Editing a helical minibinder against a clostridial anti-sigma factor antagonist

The starting design was a 76-residue minibinder with four helices, modelled against an anti-sigma factor antagonist from Clostridia. Nothing was measured in a lab: the structures and the effect of every edit were computed.

Target sequence: MLSLSYTSEAQTTILKVAGELDLFTVPEFKAFYEKHKPVNGPVVFDLAGLEFMDSTGVGSLLAIWKDLSQNQQPFSVCNLNEDVYEVLDVMGVPDFLGEEHFKRSPF

Starting design: MSEEKRKELVKLFSGGDYPIYDLMLEAFLKKNNGDKEKAKEEAIKAFLKEADRYAKRTGDKELVKEFIDDFFDFIN

Predicted structure:
């Protein structure tokens, strides 16, 4: 099950992704992002509620993050729990995009 | 699940939207000091865990076989 919310204030967009982001939910996530994606301005991906992510989920996020980086659009990924961060790390994502984009949960 | 949805999932999994497999293989290669055989083995193990989860969730052995075949076409 995937839960998505979107808040846009001034120039900053906050996308909250919760539940499971995997092969079965990625199509829903991609449709949601395309409907609400900002043209410019900083983007924050709040993953506090994300409970599970597979390689398909990582791929969908990575495509978005690469596009933001190529357009010089600031983004950050926050509230990463240990399990989710480990999935990203195994696939080399923070090394590839820059670790400064990724903020782990303090818990 | 409908045949249309099933084909959509196979295409999504088989690499239309899997740009990260190269990154994953490169990461495992680095962790294994350039040992291509071990890096491939670790990537296969990671993939098979995902495939097992899909089998349990769908109960569809033919779908999982398609995923496995498509993954091995990609990695080979």
């Amino acid at each position: 099950m995937l839960s998505l919310s979107y808040t846009s204030e001034a120039q900053t967009t906050i996308l909250k992704v919760a539940g499971e982001l995997d092969l079965f939910t990625v199509p829903e996530f991609k449709a949601f992002y395309e409907k609400h994606k900002p043209v410019n301005g900083p983007v924050v991906f709040d993953l506090a509620g994300l409970e599970f992510m597979d390689s398909t989920g990582v791929g969908s996020l990575l495509a978005i993050w690469k596009d933001l980086s190529q357009n010089q659009q600031p983004f950050s990924v926050c509230n990463l729990n240990e399990d989710v961060y480990e999935v990203l790390d195994v696939m080399g994502v923070p090394d590839f995009l820059g670790e400064e984009h990724f903020k782990r949960s303090p818990f | 699940m409908s045949e249309e949805k099933r084909k959509e999932l196979v295409k999504l999994f088989s690499g239309g939207d899997y740009p990260i497999y190269d990154l994953m293989l490169e990461a495992f290669l680095k962790k294994n000091n350039g040992d291509k055989e071990k890096a491939k083995e670790e990537a296969i193990k990671a993939f098979l865990k995902e495939a097992d989860r899909y089998a349990k969730r769908t109960g569809d052995k033919e779908l999982v076989k398609e995923f496995i075949d498509d993954f091995f076409d990609f990695i080979n």

The binder gathered L9, L12, F13, Y54, T58 and F67 around a hydrophobic target loop bearing L23 and F24. On its third helix, E50 hydrogen-bonded to target S55, while R53 and R57 formed salt bridges with the acidic patch of target E20 and D22. Its second helix reached target V90, M91 and F96. This design served as the current lead at the outset, and each new design was built on and compared with the lead of the moment.

The first design carried K5E, and predicted affinity stayed about level. Neither lysine nor glutamate at this first-helix position made steady contact with the target, so the reversed charge had no obvious partner. The edit was not kept.

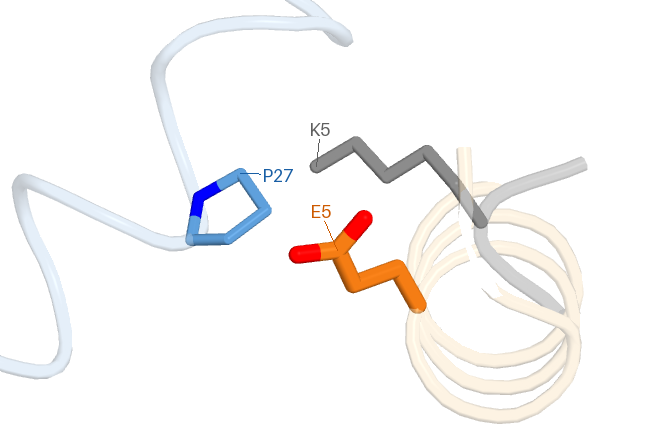
K5E is shown with target P27, with the old side chain in gray, the new one in orange and target residues in blue. These views use one predicted model apiece and draw its polar contacts as dashes; only those that persist from model to model count as bonds in the text.

With K30V, A46V and E50D together, predicted affinity rose. The pose shifted, and V30 on the second helix settled against target D95 and F96, where lysine had made no steady contact. V46 only grazed target S55. The shorter D50 kept the hydrogen bonds to target S55 and remained near the like-charged target D54. Binder Y18 and L23 also gained packing on target A63. No single edit could be credited, and all three entered the current lead.

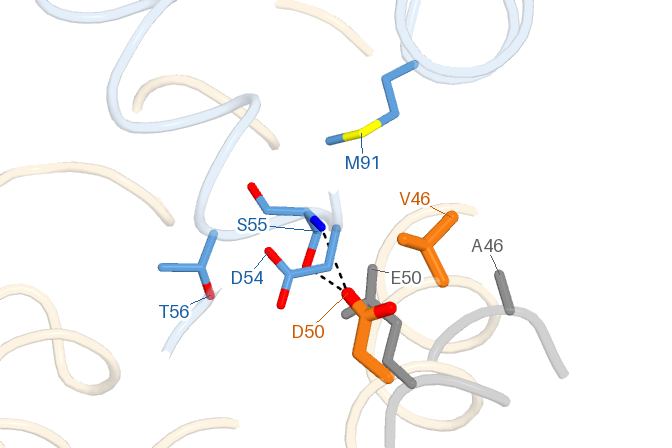
E50D and A46V are shown with target D54, S55, T56 and M91.

K5F left predicted affinity essentially unchanged. In the shifted pose, lysine just brushed target F24 and P27, and phenylalanine did no more, apparently lying too far out to bury its ring. The current lead stood.

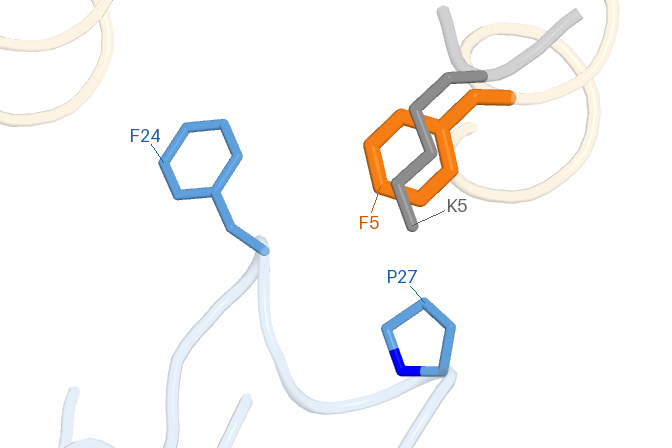
K5F is shown with target F24 and P27.

Pairing L12I with Y54A had a neutral predicted effect. On the first helix, I12 kept target V26 and P27 and exchanged target T56 for L23. Alanine at 54 gave up the tyrosine's hydrogen bond to target D54 and most of its packing on target L23 and F24. New contacts, including binder M24 on target V58 and binder F47 on target S55, may have compensated. Neither edit was retained.

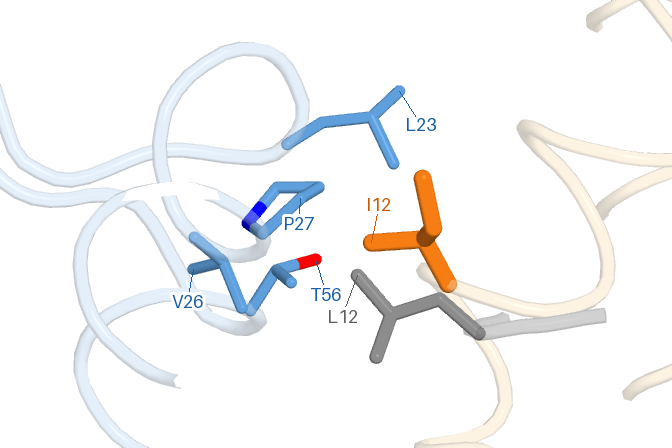
L12I is shown with target L23, V26, P27 and T56.

K31S gave a comparable predicted binder. The lysine on the second helix had hydrogen-bonded to the backbone of target V90 and lain against V90 and G92, whereas serine scarcely reached target G92 and D95. Those lysine contacts seemed dispensable, though K31 stayed.

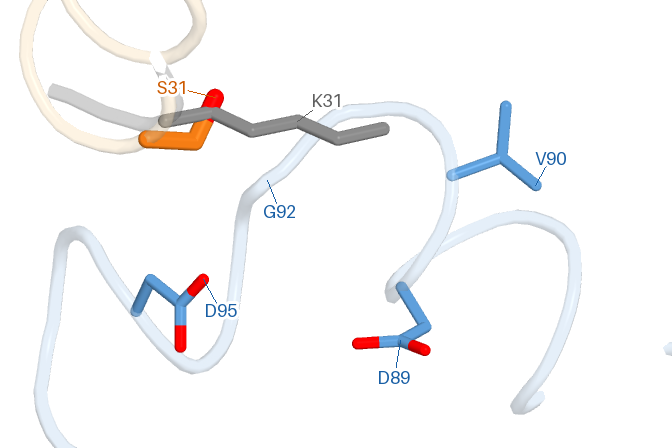
K31S is shown with target D89, V90, G92 and D95.

After F28G, predicted affinity held steady. Removing the ring from the second helix all but erased its packing on target M91. Salt bridges appeared between binder D17 and target K30 and between binder R53 and target E20, perhaps offsetting the loss. The edit was set aside.

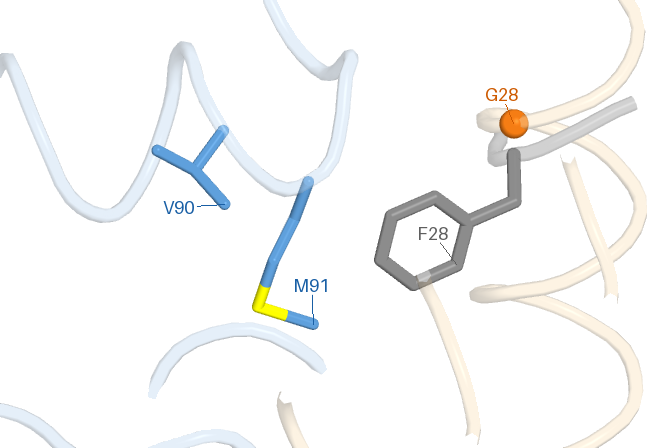
F28G is shown with target V90 and M91.

The combination of L12I, F28R and D50P was expected to reduce affinity. The binder could not be placed reliably, so its new contacts were unknown. Positions 12 and 28 had already tolerated change, which cast suspicion on proline: it lacks the aspartate's means of hydrogen-bonding to target S55 and tends to disrupt a helix. That remained an inference, and the current lead was unchanged.

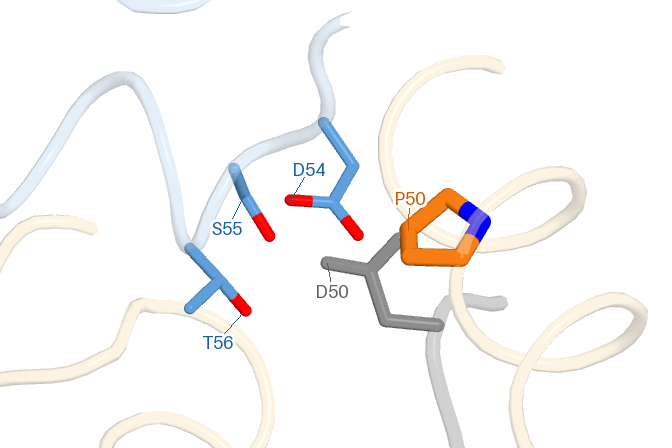
D50P is shown with target D54, S55 and T56.

Y18W, F28K and Y54F together made little difference to predicted affinity. In the binder's loop, W18 extended the tyrosine's contacts with target K30 and A63 to F29, S60 and I64. K28 still lay on target M91 and added a hydrogen bond to the backbone of target V90. F54 preserved the ring's packing but, lacking a hydroxyl, lost the bond to target D54. The broader contact brought no net gain, and these edits were dropped.

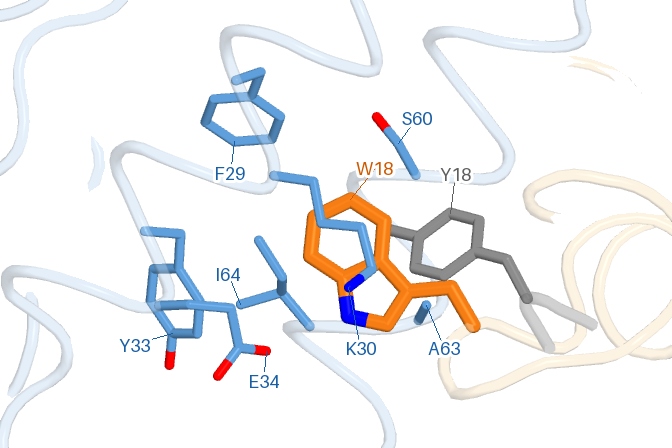
Y18W is shown with target F29, K30, Y33, E34, S60, A63 and I64.

R57M was expected neither to enhance nor to reduce affinity. Methionine kept the packing on target F24 but could not form the arginine's salt bridges to target E20 and D22. Binder R53 gained one with target D54, possibly making up the difference. Arginine remained in the current lead.

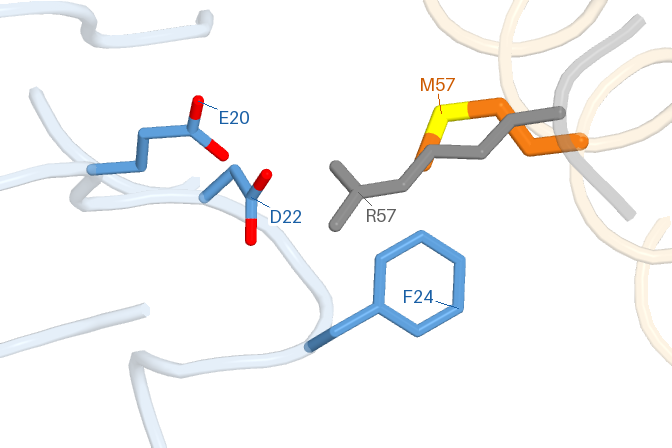
R57M is shown with target E20, D22 and F24.

Y54R produced a poorer predicted binder and was discarded. The tyrosine had rested on target L23 and F24 and hydrogen-bonded to target D54, while the arginine design had no dependable pose. Since alanine and phenylalanine had been tolerated alongside other edits, the trouble may have been a charge placed against hydrophobic side chains, even with an aspartate nearby.

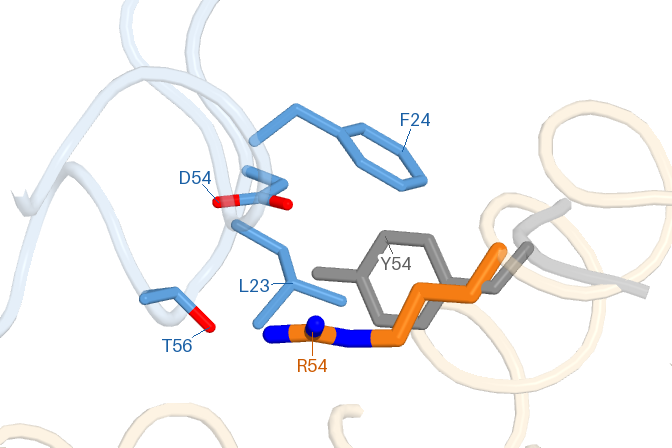
Y54R, laid onto the earlier design's pose, is shown with target L23, F24, D54 and T56.

For L9W with A27L, the predicted effect was negligible. W9 stayed on target F24 and P27 and replaced packing on target L23 with a hydrogen bond to its backbone. On the second helix, L27 reached past target F96 to L62, M91 and V93, a hydrophobic group well suited to leucine. However, binder V30, K31 and R57 each lost packing, so the added bulk may only have redistributed contact. Neither edit went forward.

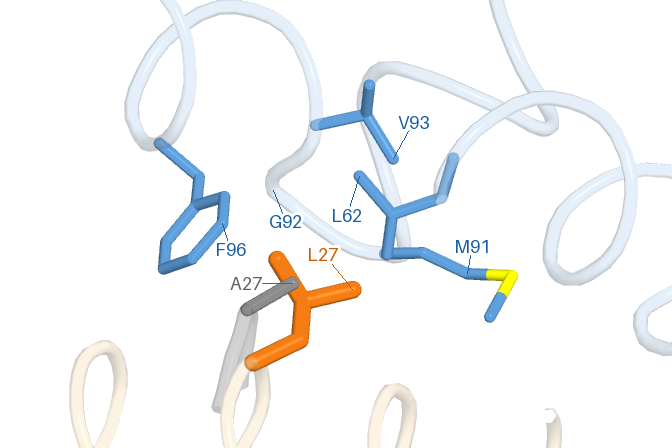
A27L is shown with target L62, M91, G92, V93 and F96.

Predicted affinity was much the same with F13Y. The ring on the first helix still met target L23, added packing on target T56, and used its new hydroxyl to bond with target S55. A new hydrogen bond often just replaces one to water, which might explain the flat result. F13 was retained.

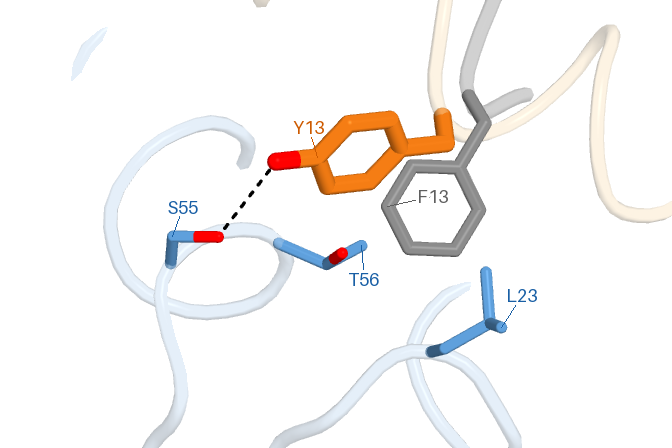
F13Y is shown with target L23, S55 and T56.

When F28V and Y54G were combined, predicted affinity fell steeply. No trustworthy pose emerged to show what became of the contacts with target M91, L23, F24 and D54. Glycine at 54 removes the side chain and weakens a helix, making it a plausible cause, but valine at 28 was never tested alone. The current lead stayed.

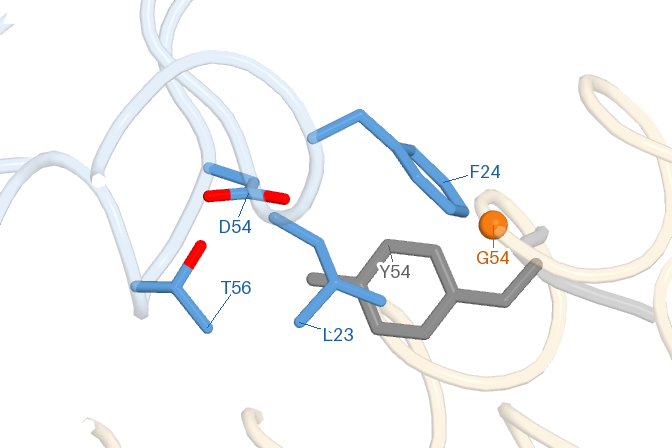
Y54G is shown with target L23, F24, D54 and T56.

The predicted effect of D50T with R57M was negative, and both were rejected. Threonine kept a hydrogen bond to target S55 and removed the like-charge pairing with target D54, but lost the bond to the S55 backbone. M57 again gave up its salt bridges. Because R57M alone had been neutral, the loss pointed to D50T or to the combination, suggesting that the backbone bond mattered more than relief from repulsion.

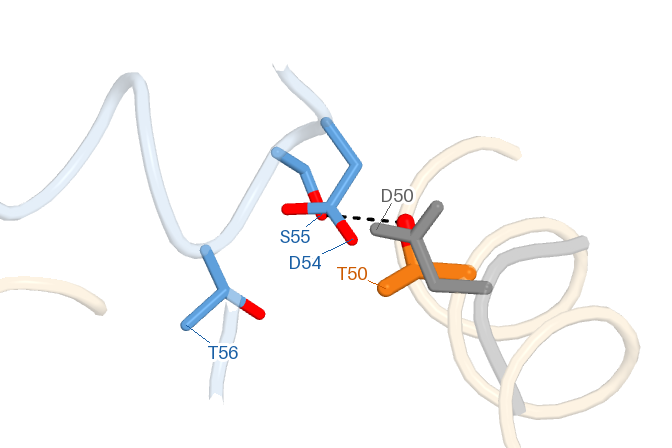
D50T is shown with target D54, S55 and T56.

A design with L9Y, F13Y and Y18N was about as good a predicted binder as the current lead. Y9 held target L23 and F24 but lost P27, and Y13 traded packing on target L23 for a hydrogen bond to target S55. N18 lost the tyrosine's contacts with target K30 and A63, suggesting that this loop needed no aromatic ring. None was adopted.

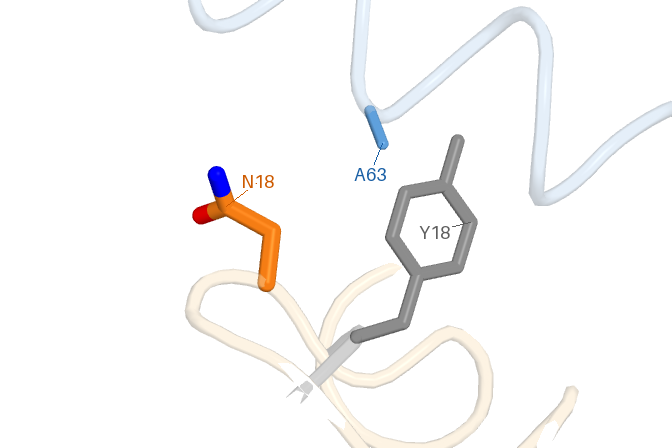
Y18N, with the old binder laid onto the new pose, is shown with target A63.

I20T and L25F, both on the second helix, were together expected to enhance affinity. Isoleucine had touched target G59, but neither new residue made steady target contact. Elsewhere, binder L23 gained target F96, A27 gained target G92, and K31 bonded to the backbone of target D89. Binder Y18 lost its packing, and E26 lost a salt bridge to target K66. The benefit seemed indirect, perhaps a reseating of the helix, and both edits joined the current lead.

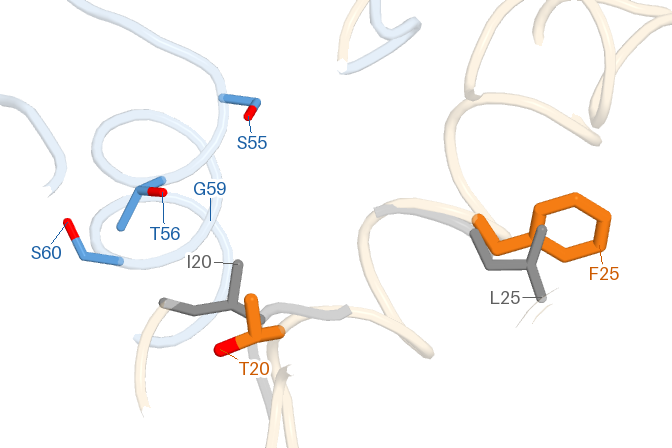
I20T and L25F are shown with target S55, T56, G59 and S60.

K5E was then tried on this lead, and predicted affinity rose sharply. Position 5 had no steady target contact before or after. Binder F13 gained a backbone hydrogen bond to target K30 and Y54 bonded to the backbone of target L23, but the contacts did not explain so large a change. The edit was carried forward, and its earlier neutral result showed how much an effect could depend on the surrounding sequence.

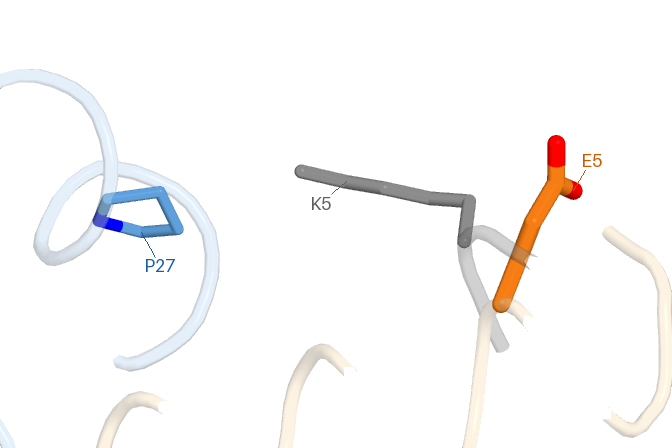
K5E is shown with target P27.

F28W yielded a better predicted binder. Tryptophan kept the packing on target M91 and added a hydrogen bond to the backbone of target V90, while the newly gained bonds from binder F13 and Y54 disappeared. Lysine had reached the same backbone in an earlier design with no net gain, so the advantage may have come from combining a donor with a broad, rigid ring. This became the current lead.

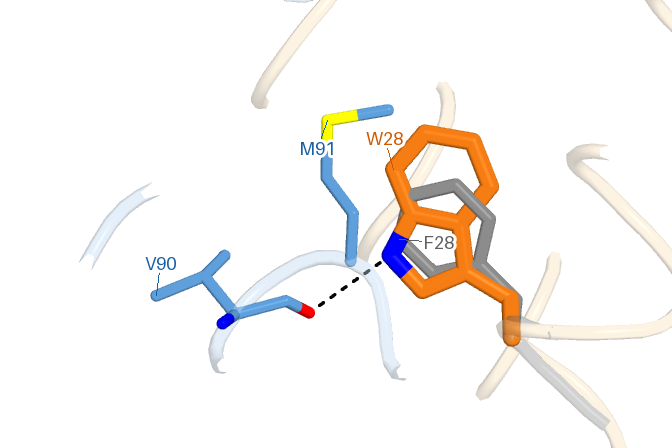
F28W is shown with target V90 and M91.

With A27G, Y54A and D69E, the predicted effect was strongly negative. G27 retained only glancing contact with target M91, G92 and F96. A54 still touched target F24 but lost L23 and the hydrogen bonds to target D54 and T56. Position 69, on the fourth helix, made no steady contact either way. Y54A had been tolerated in an earlier design, so the fall may have reflected thinning both hydrophobic contacts at once, or a greater reliance on tyrosine in this lead. The edits were not kept.

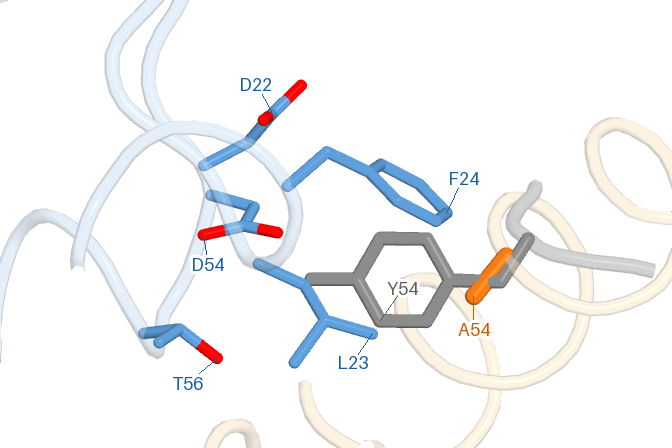
Y54A is shown with target D22, L23, F24, D54 and T56.

The best design overall carried K5E, I20T, L25F, F28W, K30V, A46V and E50D. It was a far better predicted binder than the start, with a confidently modelled interface.

Final design: MSEEERKELVKLFSGGDYPTYDLMFEAWLVKNNGDKEKAKEEAIKVFLKDADRYAKRTGDKELVKEFIDDFFDFIN

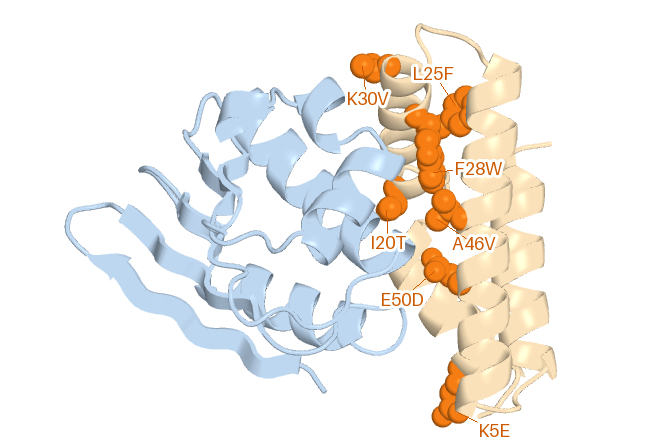
The whole final complex is shown with the target in pale blue, the binder in pale orange and side chains that differ from the start as orange spheres.

For this target, the predictions favored covering two hydrophobic patches and satisfying the polar groups between them. Target L23 and F24 were covered by binder L9 and Y54, with T58 and L63 also on F24. An aromatic ring at 54 was the safest choice. The patch around target M91 and F96 took nonpolar side chains at binder 23, 27 and 30, with tryptophan at 28 offering both packing and a bond to the target V90 backbone. Between the patches, aspartate at 50 engaged the side chain and backbone of target S55. Arginines at 53 and 57 complemented target E20 and D22, although the one at 57 was replaceable.

The predictions argued against arginine at 54 and, less certainly because other edits came with them, against glycine at 27 or 54 and proline or threonine at 50. Extra bulk at 9, 18 or 27 brought no net benefit. They also favored E5 and the T20 and F25 pair in the later designs, so positions with little or no target contact deserved testing, and retesting once the lead had changed.